# A helical minibinder against an archaeal PurS

The surface covered by the binder is formed by several helices, a stretch of β-sheet and adjoining loops, with nonpolar patches lying among charged side chains. It belongs to PurS, a subunit of phosphoribosylformylglycinamidine synthase, from a Candidatus Bathyarchaeota archaeon. The binder has 66 residues in two helices, the first of which supplies most of the contacts. All structures and binding effects described here, however plausible, are computed rather than measured.

Target sequence: MIYIVRVGYKNENFDPLGRILKSDILDLGFSNLENIRSMPTYWIESETLNIDIEKICKELLIDEIIQDYWINEEKNEWCKGFNWIVEVNFKPGVTDPVADSVKKGIETIGVFNVKNVKTGMTYLLKGNLSEDDVKIICNKCLANPIIHNYKIIKIMKY

Starting binder: QELYRFIIKSQRLFQDLQLAVDAAVEKYGDIEEAEKEVEKLLEEFEKELAELIKDYIERVIEKRRR

Co-folded model of the target and the binder:
């Protein structure tokens, strides 16, 4: 089973990377960008259905005072109010050193049966942006195309 | 366990810095302007690293009081 953990600041004003990226994207001429949220993302593959994923999140991945986390959230509460989701991860064959540290950390807190860990970033973009706009933003600001892949997902208003 | 929590968070902070620096280099063609922006980015990330170190020390001390 794969757990997808996304981490975000409780207060969006505490997202330093989001603020930096917003400034860079606006400087490139995308004046219709209203907001960006950066969310550290972890893919944790379990050999069993019942690993203590909450313990992993609380003890290793978040600062519970200033951050929230979402695990395989079906309602998409974590992306509410945004127009675009960008998922950035490493290309096959590229070393993911955070993933190595997470896997070791999981073992030190007494959680076993984790088969694999991958890490990356989820970015949420708010604004009247075309898919072509978002692609340029990804290539220039959100990803290094030498070492990363990215996936763009449009959030359809219901 | 406190050590790996610190390692994970510091590694992610370094990755954030690298992304921000790469974006600054892509944005500016002038080496002097790029260096100025990088200095500002380093100052911000130094503050964040200090907070991570403070958090690590506090958690280690709290655990010893058990």
């Amino acid at each position: 089973m794969i757990y997808i953990v996304r981490v975000g600041y409780k207060n969006e004003n505490f997202d330093p990377l989001g603020r930096i990226l917003k400034s860079d994207i606006l400087d490139l001429g995308f004046s219709n960008l209203e907001n960006i949220r950066s969310m550290p993302t972890y893919w944790i593959e379990s050999e069993t259905l019942n690993i203590d994923i909450e313990k992993i999140c609380k003890e290793l991945l978040i600062d519970e005072i200033i951050q929230d986390y979402w695990i395989n959230e079906e309602k998409n509460e974590w992306c509410k109010g945004f127009n675009w989701i960008v998922e950035v991860n490493f290309k096959p064959g590229v070393t993911d050193p955070v993933a190595d540290s997470v896997k070791k950390g999981i073992e030190t807190i007494g959680v076993f049966n984790v088969k694999n860990v991958k890490t990356g970033m989820t970015y949420l973009l708010k604004g009247n942006l075309s898919e072509d706009d978002v692609k340029i933003i990804c290539n220039k600001c959100l990803a290094n195309p030498i070492i990363h892949n990215y996936k763009i997902i449009k959030i359809m208003k219901y | 366990q406190e050590l790996y929590r610190f390692i994970i968070k510091s590694q992610r902070l370094f990755q954030d810095l690298q992304l921000a620096v790469d974006a600054a280099v892509e944005k500016y063609g002038d080496i002097e302007e790029a260096e100025k922006e990088v200095e500002k980015l380093l100052e911000e990330f130094e503050k964040e690293l200090a907070e991570l170190i403070k958090d690590y020390i506090e958690r280690v001390i709290e655990k010893r009081r058990r």

Each design is compared with its parent, the best design up to that point, beginning with the starting binder. Residues belong to the binder unless identified as the target's.

## Tyr4→Phe/Lys9→Pro/Leu19→Lys

Predicted binding is greatly reduced, and the complex cannot be modelled reliably. In the parent, Tyr4 lies against target Lys104, Gly105 and Thr108, Lys9 hydrogen-bonds to the backbone of target Leu61, and Leu19 meets target Leu142. Proline may disrupt the first helix, and lysine brings charge to a nonpolar contact, but their effects cannot be separated.

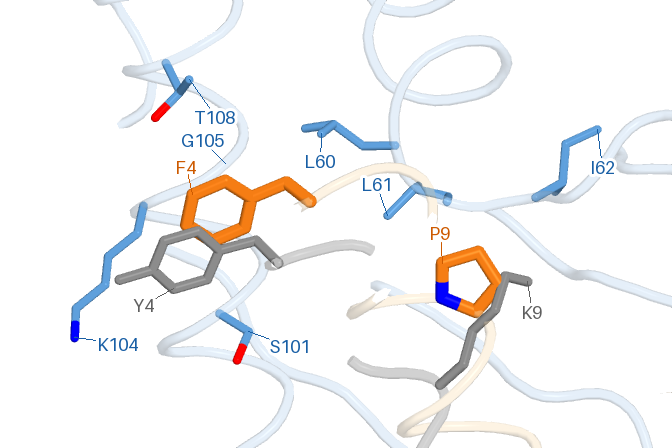
Tyr4→Phe and Lys9→Pro near target Leu61, Lys104, Gly105 and Thr108, with old side chains gray, new ones orange and target residues blue. In every panel, a dashed line is a polar contact in that particular model; a bond that most other predictions lack is treated as absent in the text.

## Gln1→Pro/Asp16→Pro/Leu19→Phe/Phe45→Leu

These changes are predicted to be very harmful. Phe19 exchanges target Leu142 for target Ala143, Asn144 and His148, while Pro1 loosens the contact with target Ile109. Position 45 stays off the interface. Pro16 still meets target Leu17, but proline lacks the amide hydrogen a helix needs and may strain the backbone.

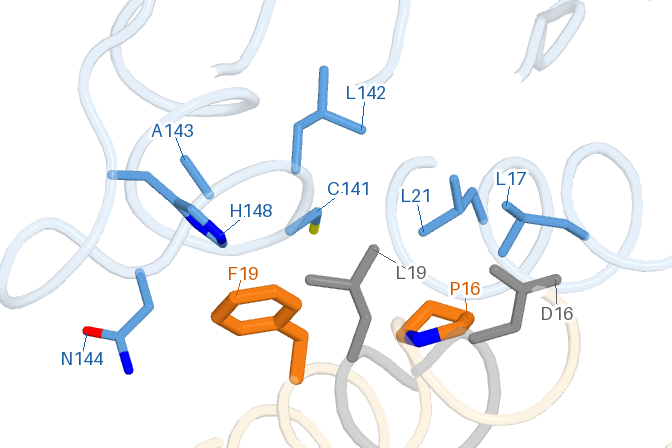
Leu19→Phe and Asp16→Pro with target Leu17, Leu142, Ala143, Asn144 and His148.

## Tyr4→Phe/Arg12→Leu/Glu26→Asp

Predicted affinity falls sharply, leaving the binder's placement uncertain. The parent's Arg12 lies across target Pro40, Tyr42 and Val98 and hydrogen-bonds to the backbone of target Gly120, a bond that leucine's side chain cannot make. The shorter Asp26 may also fail to reach target Lys140, the salt-bridge partner of Glu26.

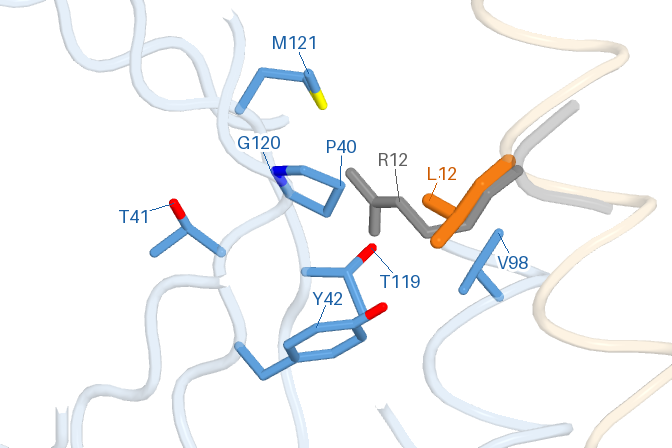
Arg12→Leu beside target Pro40, Tyr42, Val98 and Gly120.

## Asp16→Ser/Glu26→Ala/Lys27→Leu/Glu48→Gln

This design has much weaker predicted binding. Ala26 gives up the salt bridge to target Lys140, and Leu27 rests against target Asp27 where lysine paired with both target Asp24 and Asp27. Ser16 and Gln48 only graze target Leu17 and Pro16, respectively. The lost charge pairing is a plausible cause, which extra hydrogen bonds from Arg12 do not offset.

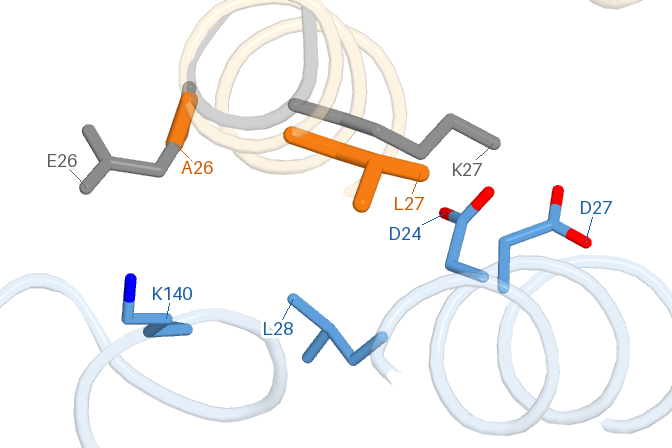
Lys27→Leu and Glu26→Ala opposite target Asp24, Asp27 and Lys140.

## Lys9→Leu/Leu41→Ala/Glu44→Phe

The set is predicted to be strongly harmful. Leu9 touches target Leu61 and Ile62 but cannot supply lysine's hydrogen bond. On the second helix, Ala41 retains little of the contact with target Ile20, and Phe44 trades a salt bridge with target Arg19 for contact with target Pro16. The new nonpolar contacts appear to be poor compensation.

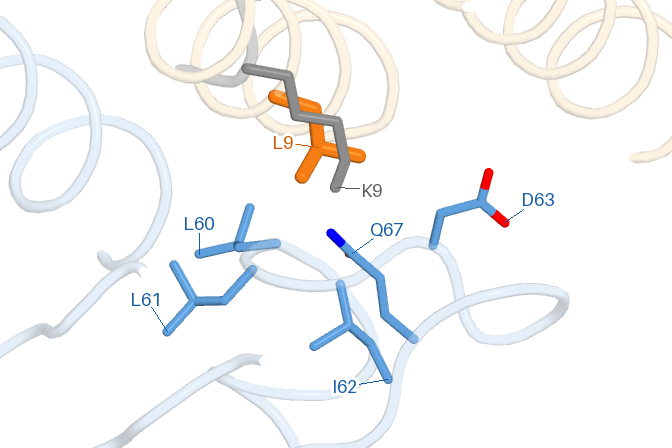
Lys9→Leu beside target Leu61, Ile62 and Gln67.

## Gln1→Arg/Gln11→Gly/Gln15→Ser/Lys27→Arg

Predicted binding drops steeply, and no dependable arrangement of the two chains emerges. The parent's Gln11 touches target Val98 and hydrogen-bonds to target Ser101. Glycine can do neither with a side chain and tends to destabilize helices, making it a likelier culprit than the charge-preserving Arg27 or the change at the marginally engaged Gln15.

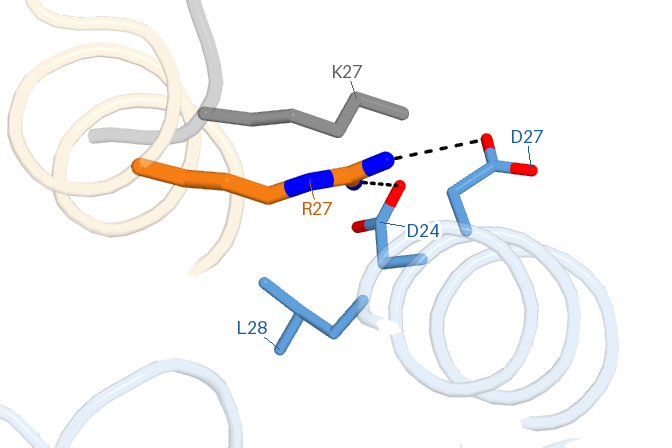
Lys27→Arg facing target Asp24 and Asp27.

## Gln1→Val/Arg12→Phe/Arg59→His

Here predicted binding is weaker. Val1 keeps the contact with target Ile109, and His59 makes no persistent contact. Phe12 covers the same target residues as arginine and adds target Met121, but the hydrogen bond to target Gly120 disappears, as does the one from Lys9 to target Leu61. Filling this site may therefore be insufficient without polar anchoring.

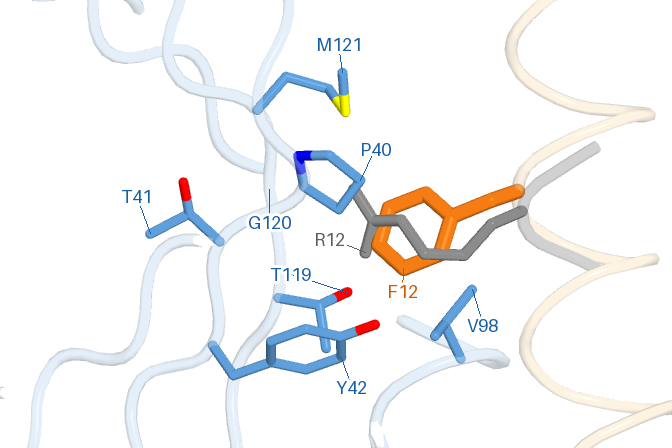
Arg12→Phe among target Pro40, Tyr42, Val98, Gly120 and Met121.

## Gln1→Asn/Asp22→Val/Leu41→Gln/Glu44→Asp

Predicted affinity falls a long way. Asn1 shifts from target Ile109 to Thr108, and Val22 loses a faint contact with target Asn144. Gln41 sets a polar amide against target Ile20, while Asp44 no longer pairs with target Arg19. The second helix seems to need nonpolar bulk and side-chain reach, though neither is tested alone.

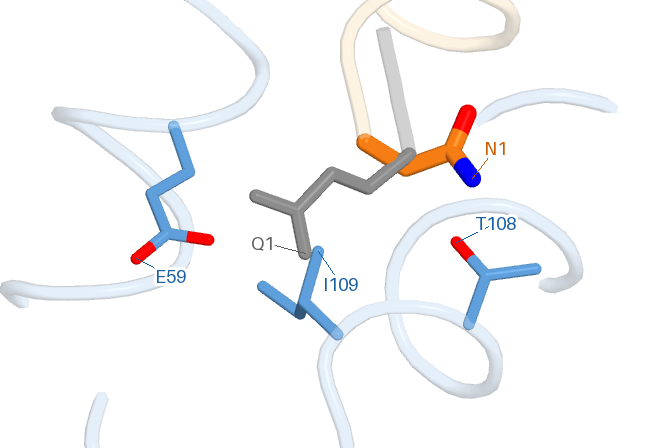
Gln1→Asn near target Thr108 and Ile109.

## Tyr4→Asn/Lys9→Val/Asp16→Val

With these changes, predicted binding is much reduced. Asn4 only brushes the target helix that tyrosine's ring covered. Val9 touches target Ile62 but forfeits the hydrogen bond to target Leu61, and Val16 stays against target Leu17. Both new residue types are relatively poor helix formers, which may compound the lost contacts.

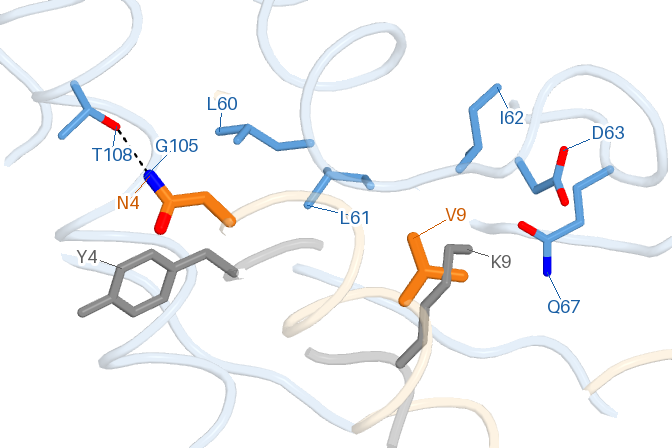
Lys9→Val and Tyr4→Asn with target Leu61, Ile62, Gly105 and Thr108.

## Gln1→Phe/Tyr4→Phe/Ala20→Ile/Asp22→Asn

The combination is predicted to be harmful. Phe1 and Phe4 preserve their predecessors' contacts, and Ile20 reaches target Leu17 and Ile20, where alanine made little contact. Asn22 slips away from target Asn144, and Lys27 loses its salt bridge to target Asp24. That loss may matter, but the contacts offer no clear explanation.

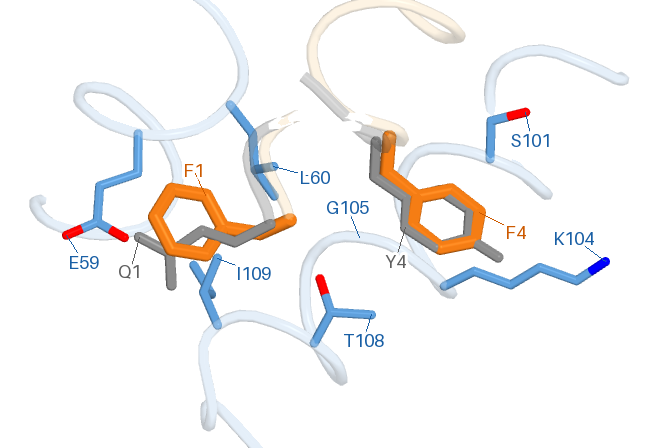
Tyr4→Phe and Gln1→Phe along target Lys104, Gly105, Thr108 and Ile109.

## Gln1→Ala/Asp16→Pro/Leu19→Trp/Arg59→His

Predicted binding is far weaker, and the model gives no trustworthy interface. Proline again interrupts the first helix at the position facing target Leu17, while tryptophan may be too bulky for leucine's place beside target Leu142. Both explanations remain conjectural.

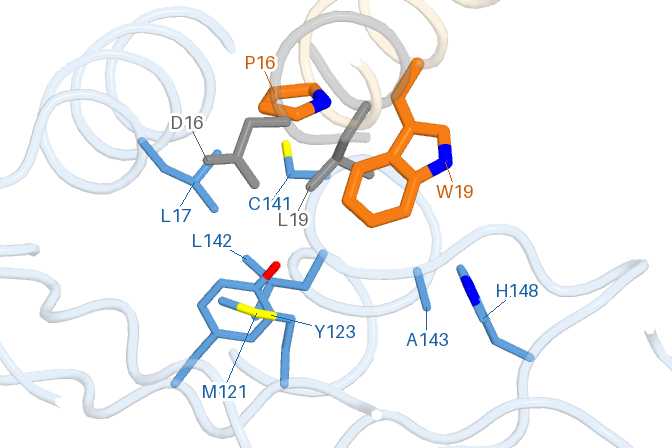
Leu19→Trp and Asp16→Pro near target Leu17, Leu142 and Ala143.

## Gln1→Ser/Ala20→Leu/Ala23→Thr/Asp55→Lys

Predicted binding is improved, and this design becomes the parent. Leu20 spans target Leu17, Ile20 and Leu21, and Thr23 settles against target Asp24 and Cys141, both replacing alanines that hardly reached the target. Lys55 turns a like-charge encounter with target Asp63 into a salt bridge. Ser1 makes only light contacts, but Arg5 and Lys9 gain hydrogen bonds to the backbone of target Lys58 and to target Gln67, respectively. Fuller packing and better charge matching probably share the credit.

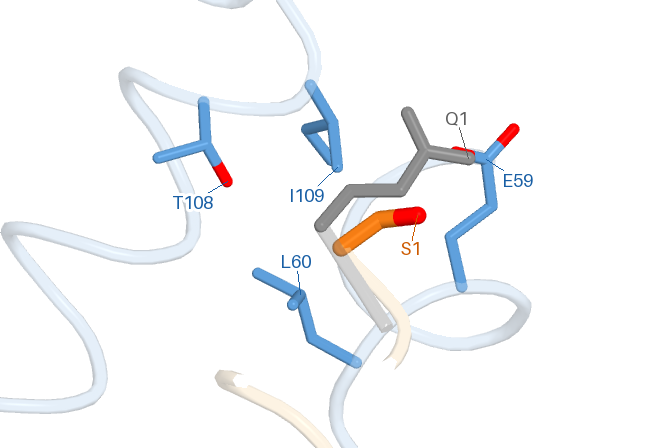
Gln1→Ser near target Glu59, Leu60, Thr108 and Ile109.

## Ser10→Ala/Asp16→Glu/Gln18→Met/Glu48→Leu

Predicted binding is essentially unchanged, so the parent is kept. Glu16 retains the negative charge and the contact with target Leu17 while extending to target Met121. Leu48 meets target Pro16 as glutamate did, and positions 10 and 18 remain off the interface. Such modest differences are consistent with a neutral outcome.

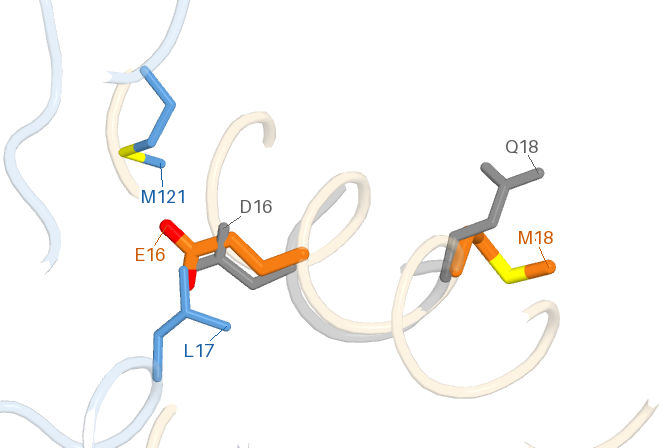
Asp16→Glu and Gln18→Met with target Leu17 and Met121.

## Ile8→Met/Gln11→Arg/Asp16→His/Glu44→Asp

Predicted affinity falls severely, and the binding geometry becomes unreliable. Ile8 and Gln11 ordinarily sit side by side against the target helix bearing Val98, Ser101 and Val102, where longer side chains may not fit. The design also removes the charge of Asp16 and shortens the partner of target Arg19, so no single cause stands out.

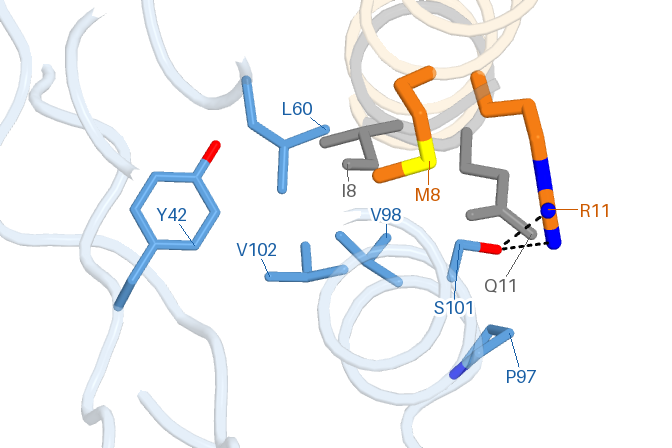
Ile8→Met and Gln11→Arg against target Val98, Ser101 and Val102.

## Arg5→Ala/Arg12→Asn/Leu20→Met/Lys55→Glu

This design's predicted binding is reduced. Ala5 loses arginine's hydrogen bonds to the backbone of target Lys58, Glu59 and Ile62. Asn12 bonds to target Tyr42 and touches target Val98 but reaches neither target Pro40 nor Gly120. Glu55 restores the like-charge encounter with target Asp63, and polar contacts from Lys9 and Arg59 also lapse. Since Met20 keeps leucine's partners, the depleted polar network is the likelier explanation.

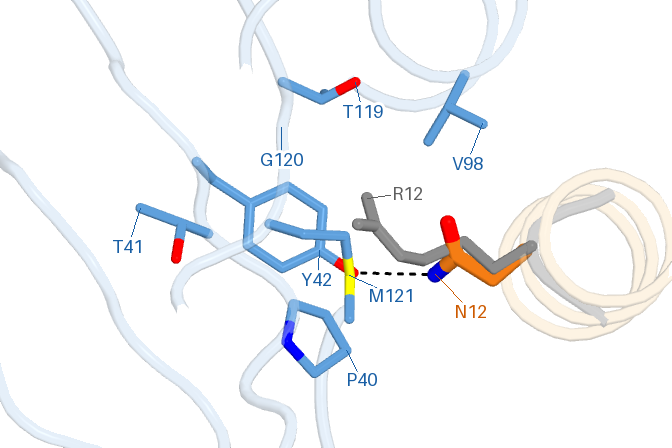
Arg12→Asn beside target Pro40, Tyr42, Val98 and Gly120.

## Thr23→Ile/Tyr28→His/Glu48→Asp

These changes are predicted to be helpful and are carried forward in a new parent. Ile23 keeps threonine's partners, target Asp24 and Cys141, and may fit them better with its larger nonpolar surface. His28 lies in the loop without lasting target contact, Asp48 draws back from target Pro16, and Leu19 loses target Leu142 and Ala143. The contacts alone do not account for the gain.

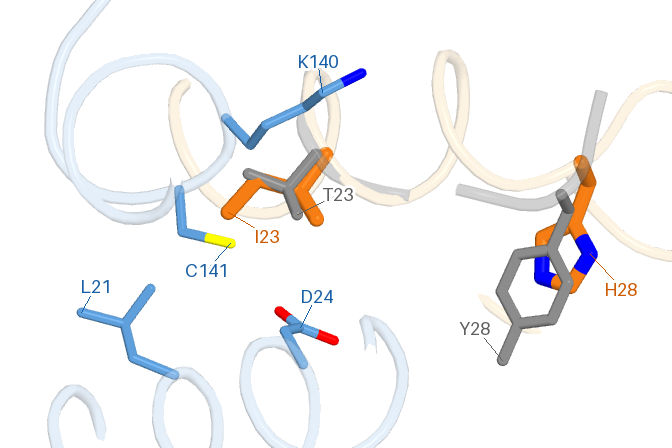
Thr23→Ile and Tyr28→His, with target Leu21, Asp24, Lys140 and Cys141.

## Gln18→Met/Phe45→Tyr/Asp48→Leu

The trio is predicted to be harmless, but brings no gain and is not adopted. Met18 and Tyr45 do not engage the target. Leu48 recovers the contact with target Pro16, while Arg12 loses hydrogen bonds to target Thr41 and Tyr42. These effects may cancel, or each may be small.

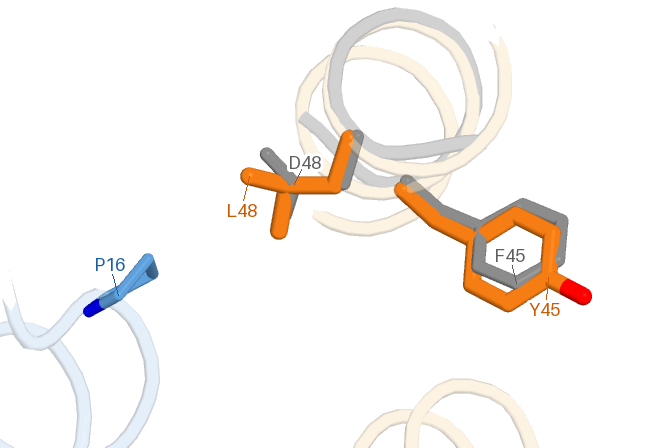
Asp48→Leu and Phe45→Tyr, with target Pro16.

## Asp22→Ser/Ile23→Val/Glu37→Arg

Predicted affinity holds about level, and the parent stands. Val23 preserves isoleucine's contacts, Ser22 leaves target Asn144, and Leu19 regains target Leu142 and Ala143. Arg37 replaces a like-charge encounter with a salt bridge to target Asp24. It may add little because Lys27 already pairs with that aspartate.

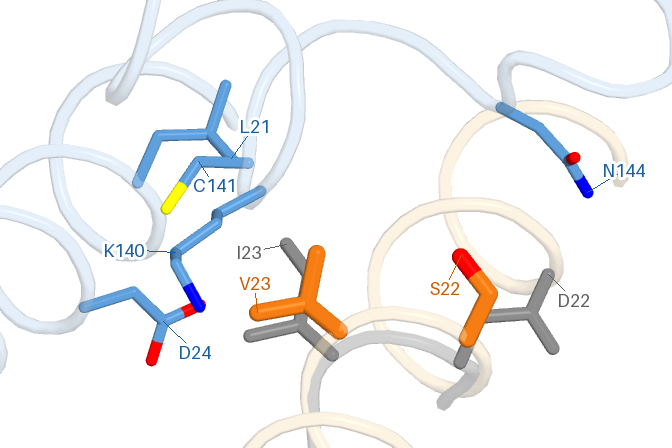
Ile23→Val and Asp22→Ser near target Asp24, Cys141 and Asn144.

## The resulting binder and its interface

The best design is the one produced by Thr23→Ile/Tyr28→His/Glu48→Asp. Relative to the start it carries Gln1→Ser/Ala20→Leu/Ala23→Ile/Tyr28→His/Glu48→Asp/Asp55→Lys, with much stronger predicted binding and a confidently modelled interface.

Final binder: SELYRFIIKSQRLFQDLQLLVDIAVEKHGDIEEAEKEVEKLLEEFEKDLAELIKKYIERVIEKRRR

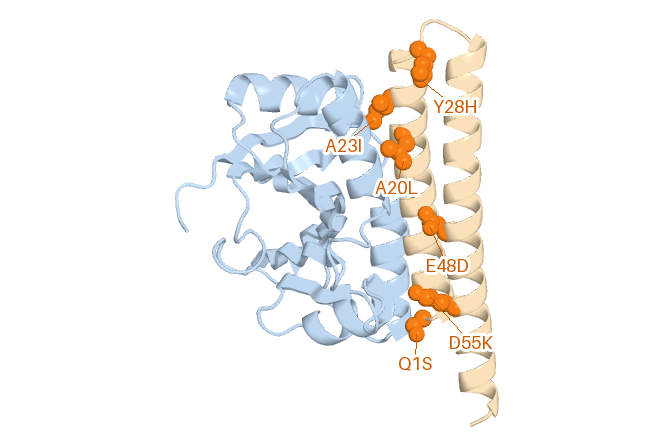
The final complex, with the target pale blue, the binder pale orange and side chains that differ from the start as orange spheres.

Because every design combines changes, preferences at individual positions are inferences. Along the first helix, the predictions favor Tyr4, Ile8 and Gln11 against the target helix running from Val98 to Thr108. They also favor long, basic hydrogen-bond donors: Arg5 and Lys9 for the backbone around target Lys58 to Ile62, and Arg12 for the site around target Tyr42 and Gly120. Further along, they favor leucine at position 20 on the patch of target Leu17, Ile20 and Leu21, with isoleucine or valine at 23 beside target Cys141.

Elsewhere the predictions favor Leu41 against target Ile20 and complementary charges: Lys27 for target Asp24 and Asp27, Glu44 for target Arg19, and Lys55 with Arg59 for target Asp63. Position 16 appears to accept either acidic residue, and positions 18 and 48 seem tolerant. The predictions argue against proline or glycine within the first helix, aromatic or charged replacements for Leu19, shortening Glu44, and trading the hydrogen bonds of Lys9 or Arg12 for nonpolar contact alone.